Target, beta-hydroxyacyl-ACP dehydratase: MAVMIDPKTLIPHREPFLFVDRIEKADHDGIVGYRRFPAGEAFFAGHFPGYPVVPGVILLETMAQVGGAGMKIIDPDRPPIYYFASMEKVRFRRQVRPGEEVRVEVTNLRTGKTAVRQAGKAYVGTEIAAEAEWMILSA

Starting binder, a nanobody: EVQLVESGGGLVQTGGSLRLSCTASGSISRFSYMGWYRQVPGTQYELVAGIFGPTNISYEDSVKGRFTISRDNAKNTLYLQMNSLKPEDTGMYYCAGLDRKTLKFSWGQGTQVTVSS

Residues are numbered sequentially along each chain, not by an antibody scheme. The site combines the target's N-terminal stretch, Met1 to Leu10, with its Lys72 to Asp77 segment and strand residues around Asp27. The binder meets it with both framework and CDR loops. All structures and binding effects here are model predictions, so experiments might show something different.

## Mutant 1: position 50

Binder Gly50, in CDR2, grazes target Thr9. If glycine 50 to arginine were the only change, would binding remain the same?

Result: No, it is predicted to fall sharply. No reliable bound arrangement emerges, perhaps because there is little room for a side chain here.

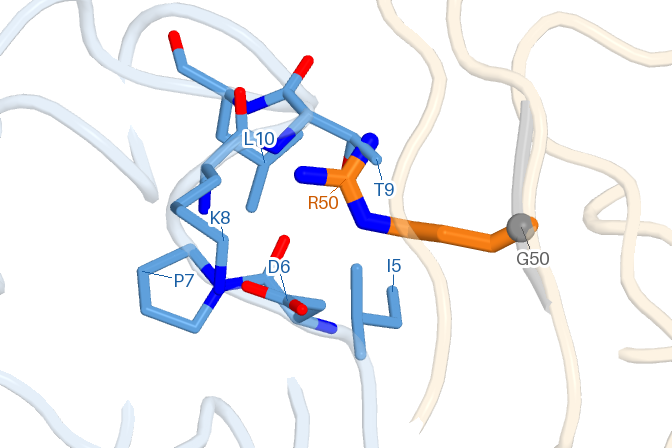
Glycine 50 to arginine, overlaid on the earlier pose beside target Ile5 to Leu10, with the old residue gray, the new orange and the target blue. Here and below, any dashes link polar atoms that lie close in one sampled model; the text counts only contacts that most of the models share.

## Mutant 2: position 52

Binder Phe52, in CDR2, rests against target Thr9, Leu10, Lys72 and Pro76. Is phenylalanine 52 to proline likely to hurt the interaction?

Result: Yes, the predicted damage is severe, and the binder cannot be placed with confidence. Proline probably removes a bridge between two target segments and may also distort the backbone.

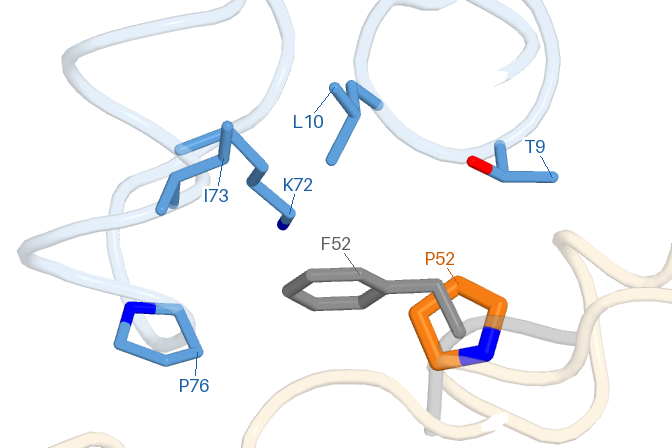
Phenylalanine 52 to proline, with target Thr9, Leu10, Lys72, Ile73 and Pro76.

## Mutant 3: position 58

Binder Ser58, in CDR2, touches target Asp6 and Lys8 and hydrogen-bonds to the aspartate. Is serine 58 to threonine an upgrade?

Result: No, a predicted downgrade. Threonine keeps both neighbours and adds target Thr9, without the hydrogen bond. Its extra methyl group may crowd this spot.

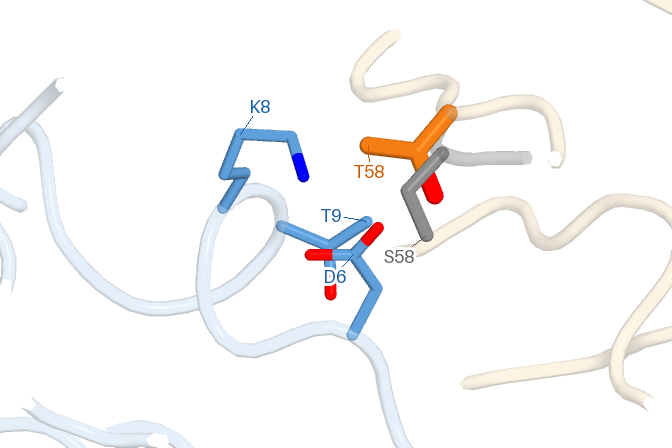
Serine 58 to threonine, with target Asp6, Lys8 and Thr9.

## Mutant 4: position 105

Binder Phe105, in CDR3, lies against target Val3 and Ile5. How does phenylalanine 105 to isoleucine affect affinity?

Result: There is no discernible effect on predicted affinity, and phenylalanine stays. Isoleucine reaches only target Val3, suggesting that the ring and its contact with Ile5 are dispensable.

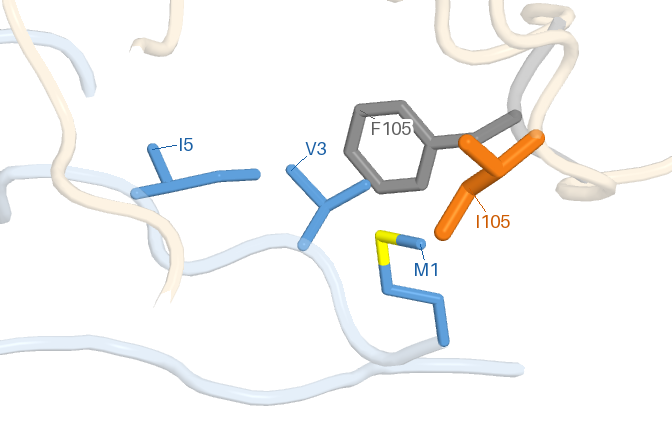
Phenylalanine 105 to isoleucine, with target Met1, Val3 and Ile5.

## Mutant 5: position 59

Binder Tyr59, in CDR2, only brushes target Asp6. Is tyrosine 59 to lysine a gain-of-affinity substitution?

Result: No, it reduces predicted affinity. Lysine makes no lasting contact with the target, and so small a change in contacts hardly explains the loss.

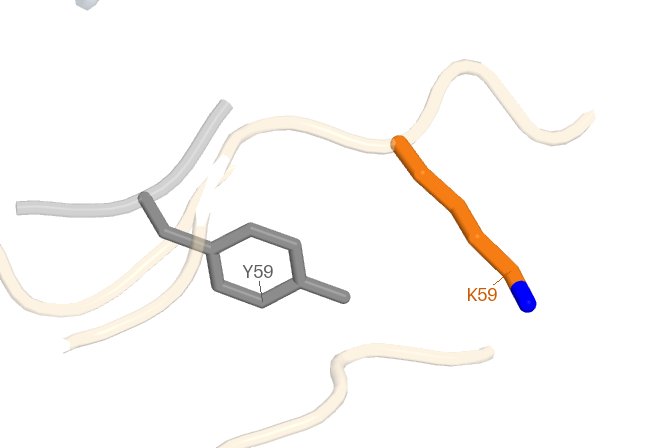
Tyrosine 59 to lysine, with the old binder overlaid on the new pose and no target residue near enough to draw.

## Mutant 6: position 58

Binder Ser58 still hydrogen-bonds to target Asp6 and touches target Lys8. If serine 58 to alanine were the only change, would binding remain the same?

Result: No, it is predicted to increase, and this mutant becomes the working design. Alanine touches both residues without the hydrogen bond. Threonine also lacks that bond yet fares worse, so small size seems to matter more than a hydroxyl.

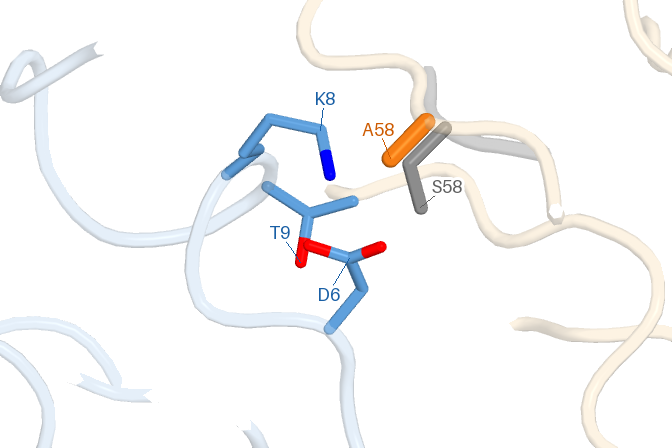
Serine 58 to alanine, with target Asp6, Lys8 and Thr9.

## Mutant 7: position 103

Binder Leu103, in CDR3, sits against target Asp27, His28 and Ile74. Is leucine 103 to glycine likely to hurt the interaction?

Result: Yes, binding is predicted to weaken. Glycine only skims target Asp27, while binder Phe105 gains a contact with target Lys25. That gain apparently cannot replace leucine's nonpolar bulk.

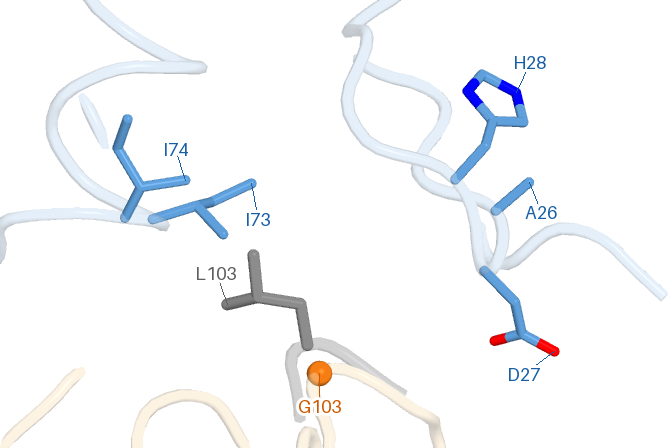
Leucine 103 to glycine, with target Ala26, Asp27, His28, Ile73 and Ile74.

## Mutant 8: position 53

Binder Gly53, in CDR2, has no consistent contact with the target. Is glycine 53 to asparagine an upgrade?

Result: No, a computed downgrade. Asparagine finds no steady partner either, although binder Arg100 gains a salt bridge to target Asp77. The contacts do not explain the decline; the loop may need glycine's flexibility.

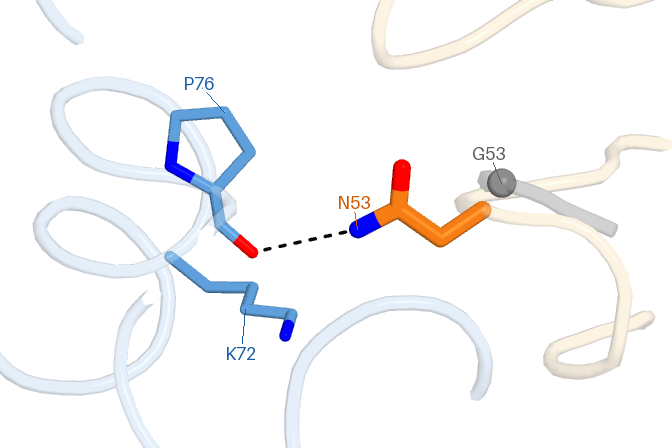
Glycine 53 to asparagine, with target Lys72 and Pro76.

## Mutant 9: position 50

Binder Gly50 lightly touches target Thr9 in the working design. What does glycine 50 to threonine do to affinity?

Result: Predicted affinity decreases greatly, with no dependable model of the complex. Since a modest neutral side chain fails as arginine does, lack of space is a likelier cause than charge.

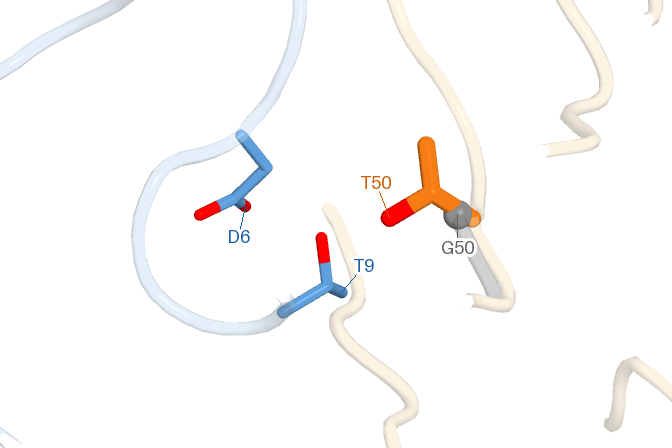
Glycine 50 to threonine, with target Asp6 and Thr9.

## Mutant 10: position 52

In the working design, binder Phe52 contacts target Thr9, Leu10, Lys72, Ile73 and Pro76. Is phenylalanine 52 to tyrosine a gain-of-affinity substitution?

Result: No, it lowers modelled affinity. Tyrosine adds a hydrogen bond to the backbone of target Lys72 but loses Ile73. Accommodating the hydroxyl may shift the ring from its best nonpolar fit.

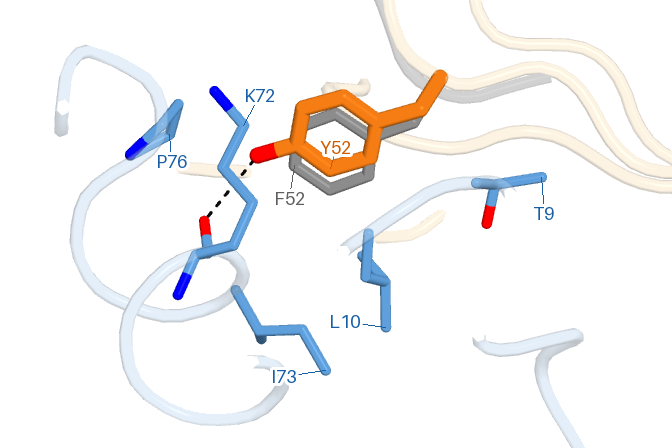
Phenylalanine 52 to tyrosine, with target Thr9, Leu10, Lys72, Ile73 and Pro76.

## Mutant 11: position 33

Binder Tyr33, in CDR1, leans on target Ile5 and Thr9. If tyrosine 33 to asparagine were the only difference from the working design, would binding remain the same?

Result: No, it is expected to drop steeply. No convincing binding arrangement is found. Short, polar asparagine probably cannot cover the surface that the aromatic ring buries.

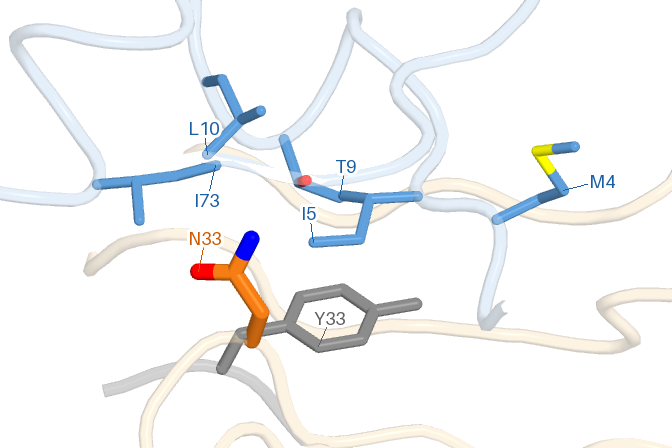
Tyrosine 33 to asparagine, overlaid on the earlier pose, with target Met4, Ile5, Thr9, Leu10 and Ile73.

## Mutant 12: position 100

Binder Arg100, in CDR3, just reaches target Pro76. Is arginine 100 to lysine likely to hurt the interaction?

Result: No, predicted binding stays about the same, and arginine is retained. Lysine has no persistent target contact. Exchanging one positive side chain for another at the rim probably disturbs little.

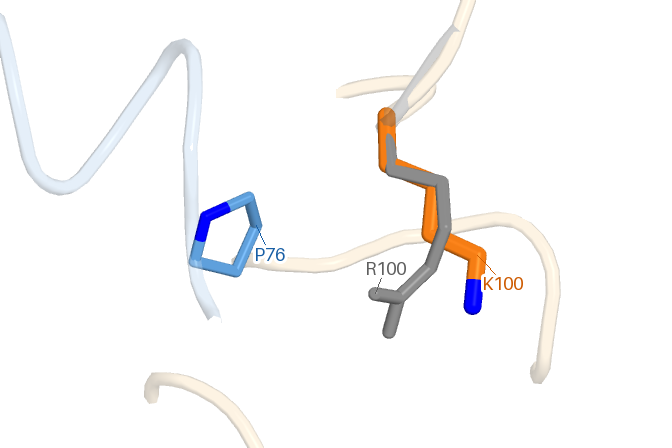
Arginine 100 to lysine, with target Pro76.

## Mutant 13: position 52

Binder Phe52 links target Thr9 and Leu10 with target Lys72, Ile73 and Pro76. Is phenylalanine 52 to aspartate an upgrade?

Result: No, a large predicted downgrade that leaves the binder's placement uncertain. Despite the nearby target lysine, this patch seems to need broad nonpolar contact, which a small, charged side chain cannot supply.

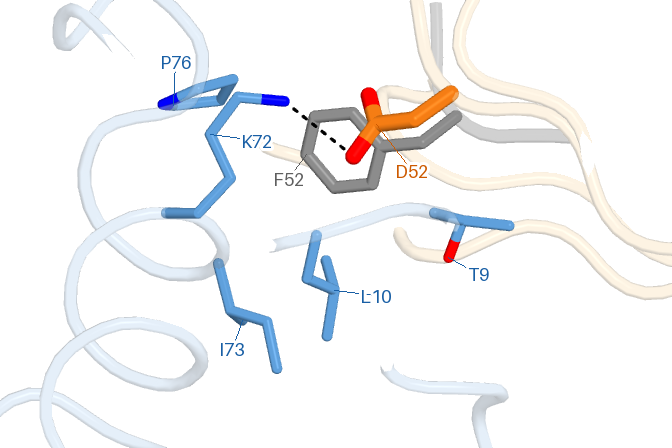
Phenylalanine 52 to aspartate, with target Thr9, Leu10, Lys72, Ile73 and Pro76.

## Mutant 14: position 105

Binder Phe105 still covers target Val3 and Ile5. What is the effect of phenylalanine 105 to glutamine on affinity?

Result: Predicted affinity increases, and Gln105 joins Ala58 in the working design. Glutamine touches target Ala2 and Val3 and hydrogen-bonds to the Val3 backbone. Meanwhile, binder Tyr33 trades target Thr9 for Val3, and binder Leu98 loses target Ile73. Because nonpolar isoleucine brings no gain here, the backbone bond is a plausible cause.

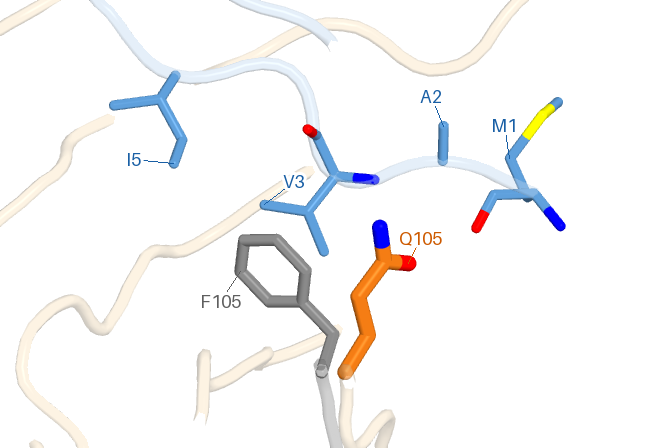
Phenylalanine 105 to glutamine, with target Met1, Ala2, Val3 and Ile5.

## Mutant 15: position 52

Binder Phe52 retains its contacts with target Thr9, Leu10, Lys72, Ile73 and Pro76. Is phenylalanine 52 to leucine a gain-of-affinity substitution?

Result: No, computed affinity falls. Leucine keeps only target Thr9 and Lys72. Binder Tyr33 regains target Thr9 and binder Leu98 picks up target Val3, but binder Glu60 loses its salt bridge to target Arg22. Leucine is nonpolar but apparently too small to span the patch.

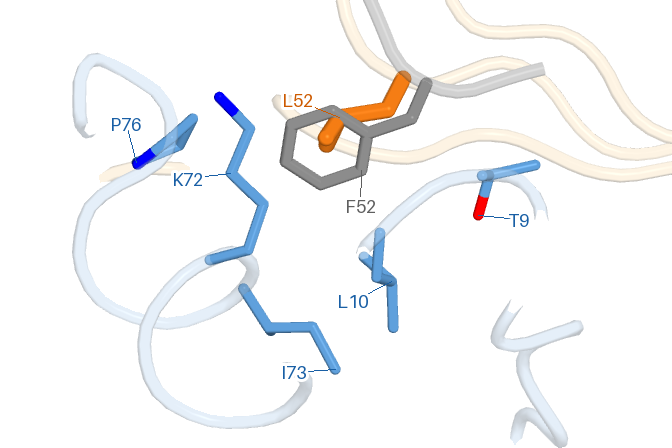
Phenylalanine 52 to leucine, with target Thr9, Leu10, Lys72, Ile73 and Pro76.

## The final design

The best design is mutant 14, combining serine 58 to alanine with phenylalanine 105 to glutamine. It is predicted to bind far better than the starting nanobody, with moderate confidence in the modelled interface.

Final sequence: EVQLVESGGGLVQTGGSLRLSCTASGSISRFSYMGWYRQVPGTQYELVAGIFGPTNIAYEDSVKGRFTISRDNAKNTLYLQMNSLKPEDTGMYYCAGLDRKTLKQSWGQGTQVTVSS

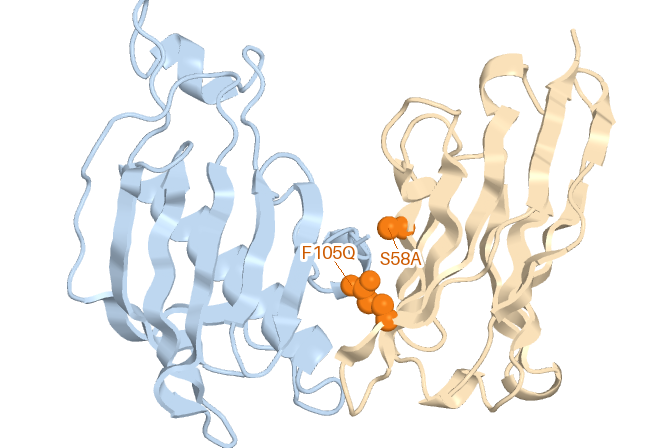
The final complex, with the target pale blue, the binder pale orange and the substituted Ala58 and Gln105 side chains as orange spheres.

## What this target wants

The predictions favor an aromatic core on the binder: Phe52 spanning the target from Thr9 and Leu10 to Lys72, Ile73 and Pro76, and Tyr33 covering target Val3 and Ile5. Around it, they favor glycine at binder position 50, a small alanine at 58, leucine's bulk at 103, and a glutamine at 105 that can bond to the target's backbone. Binder framework residues Tyr37, Tyr45, Leu47 and Trp107 engage the target's N-terminal stretch, and binder Glu60 pairs with target Arg22, though no mutant tests them.

The predictions disfavor added bulk at binder positions 50 and 58, asparagine at 33 or 53, lysine at 59 and glycine at 103. They also disfavor every replacement tried for Phe52, even tyrosine, whose extra hydrogen bond appears not to repay a poorer fit.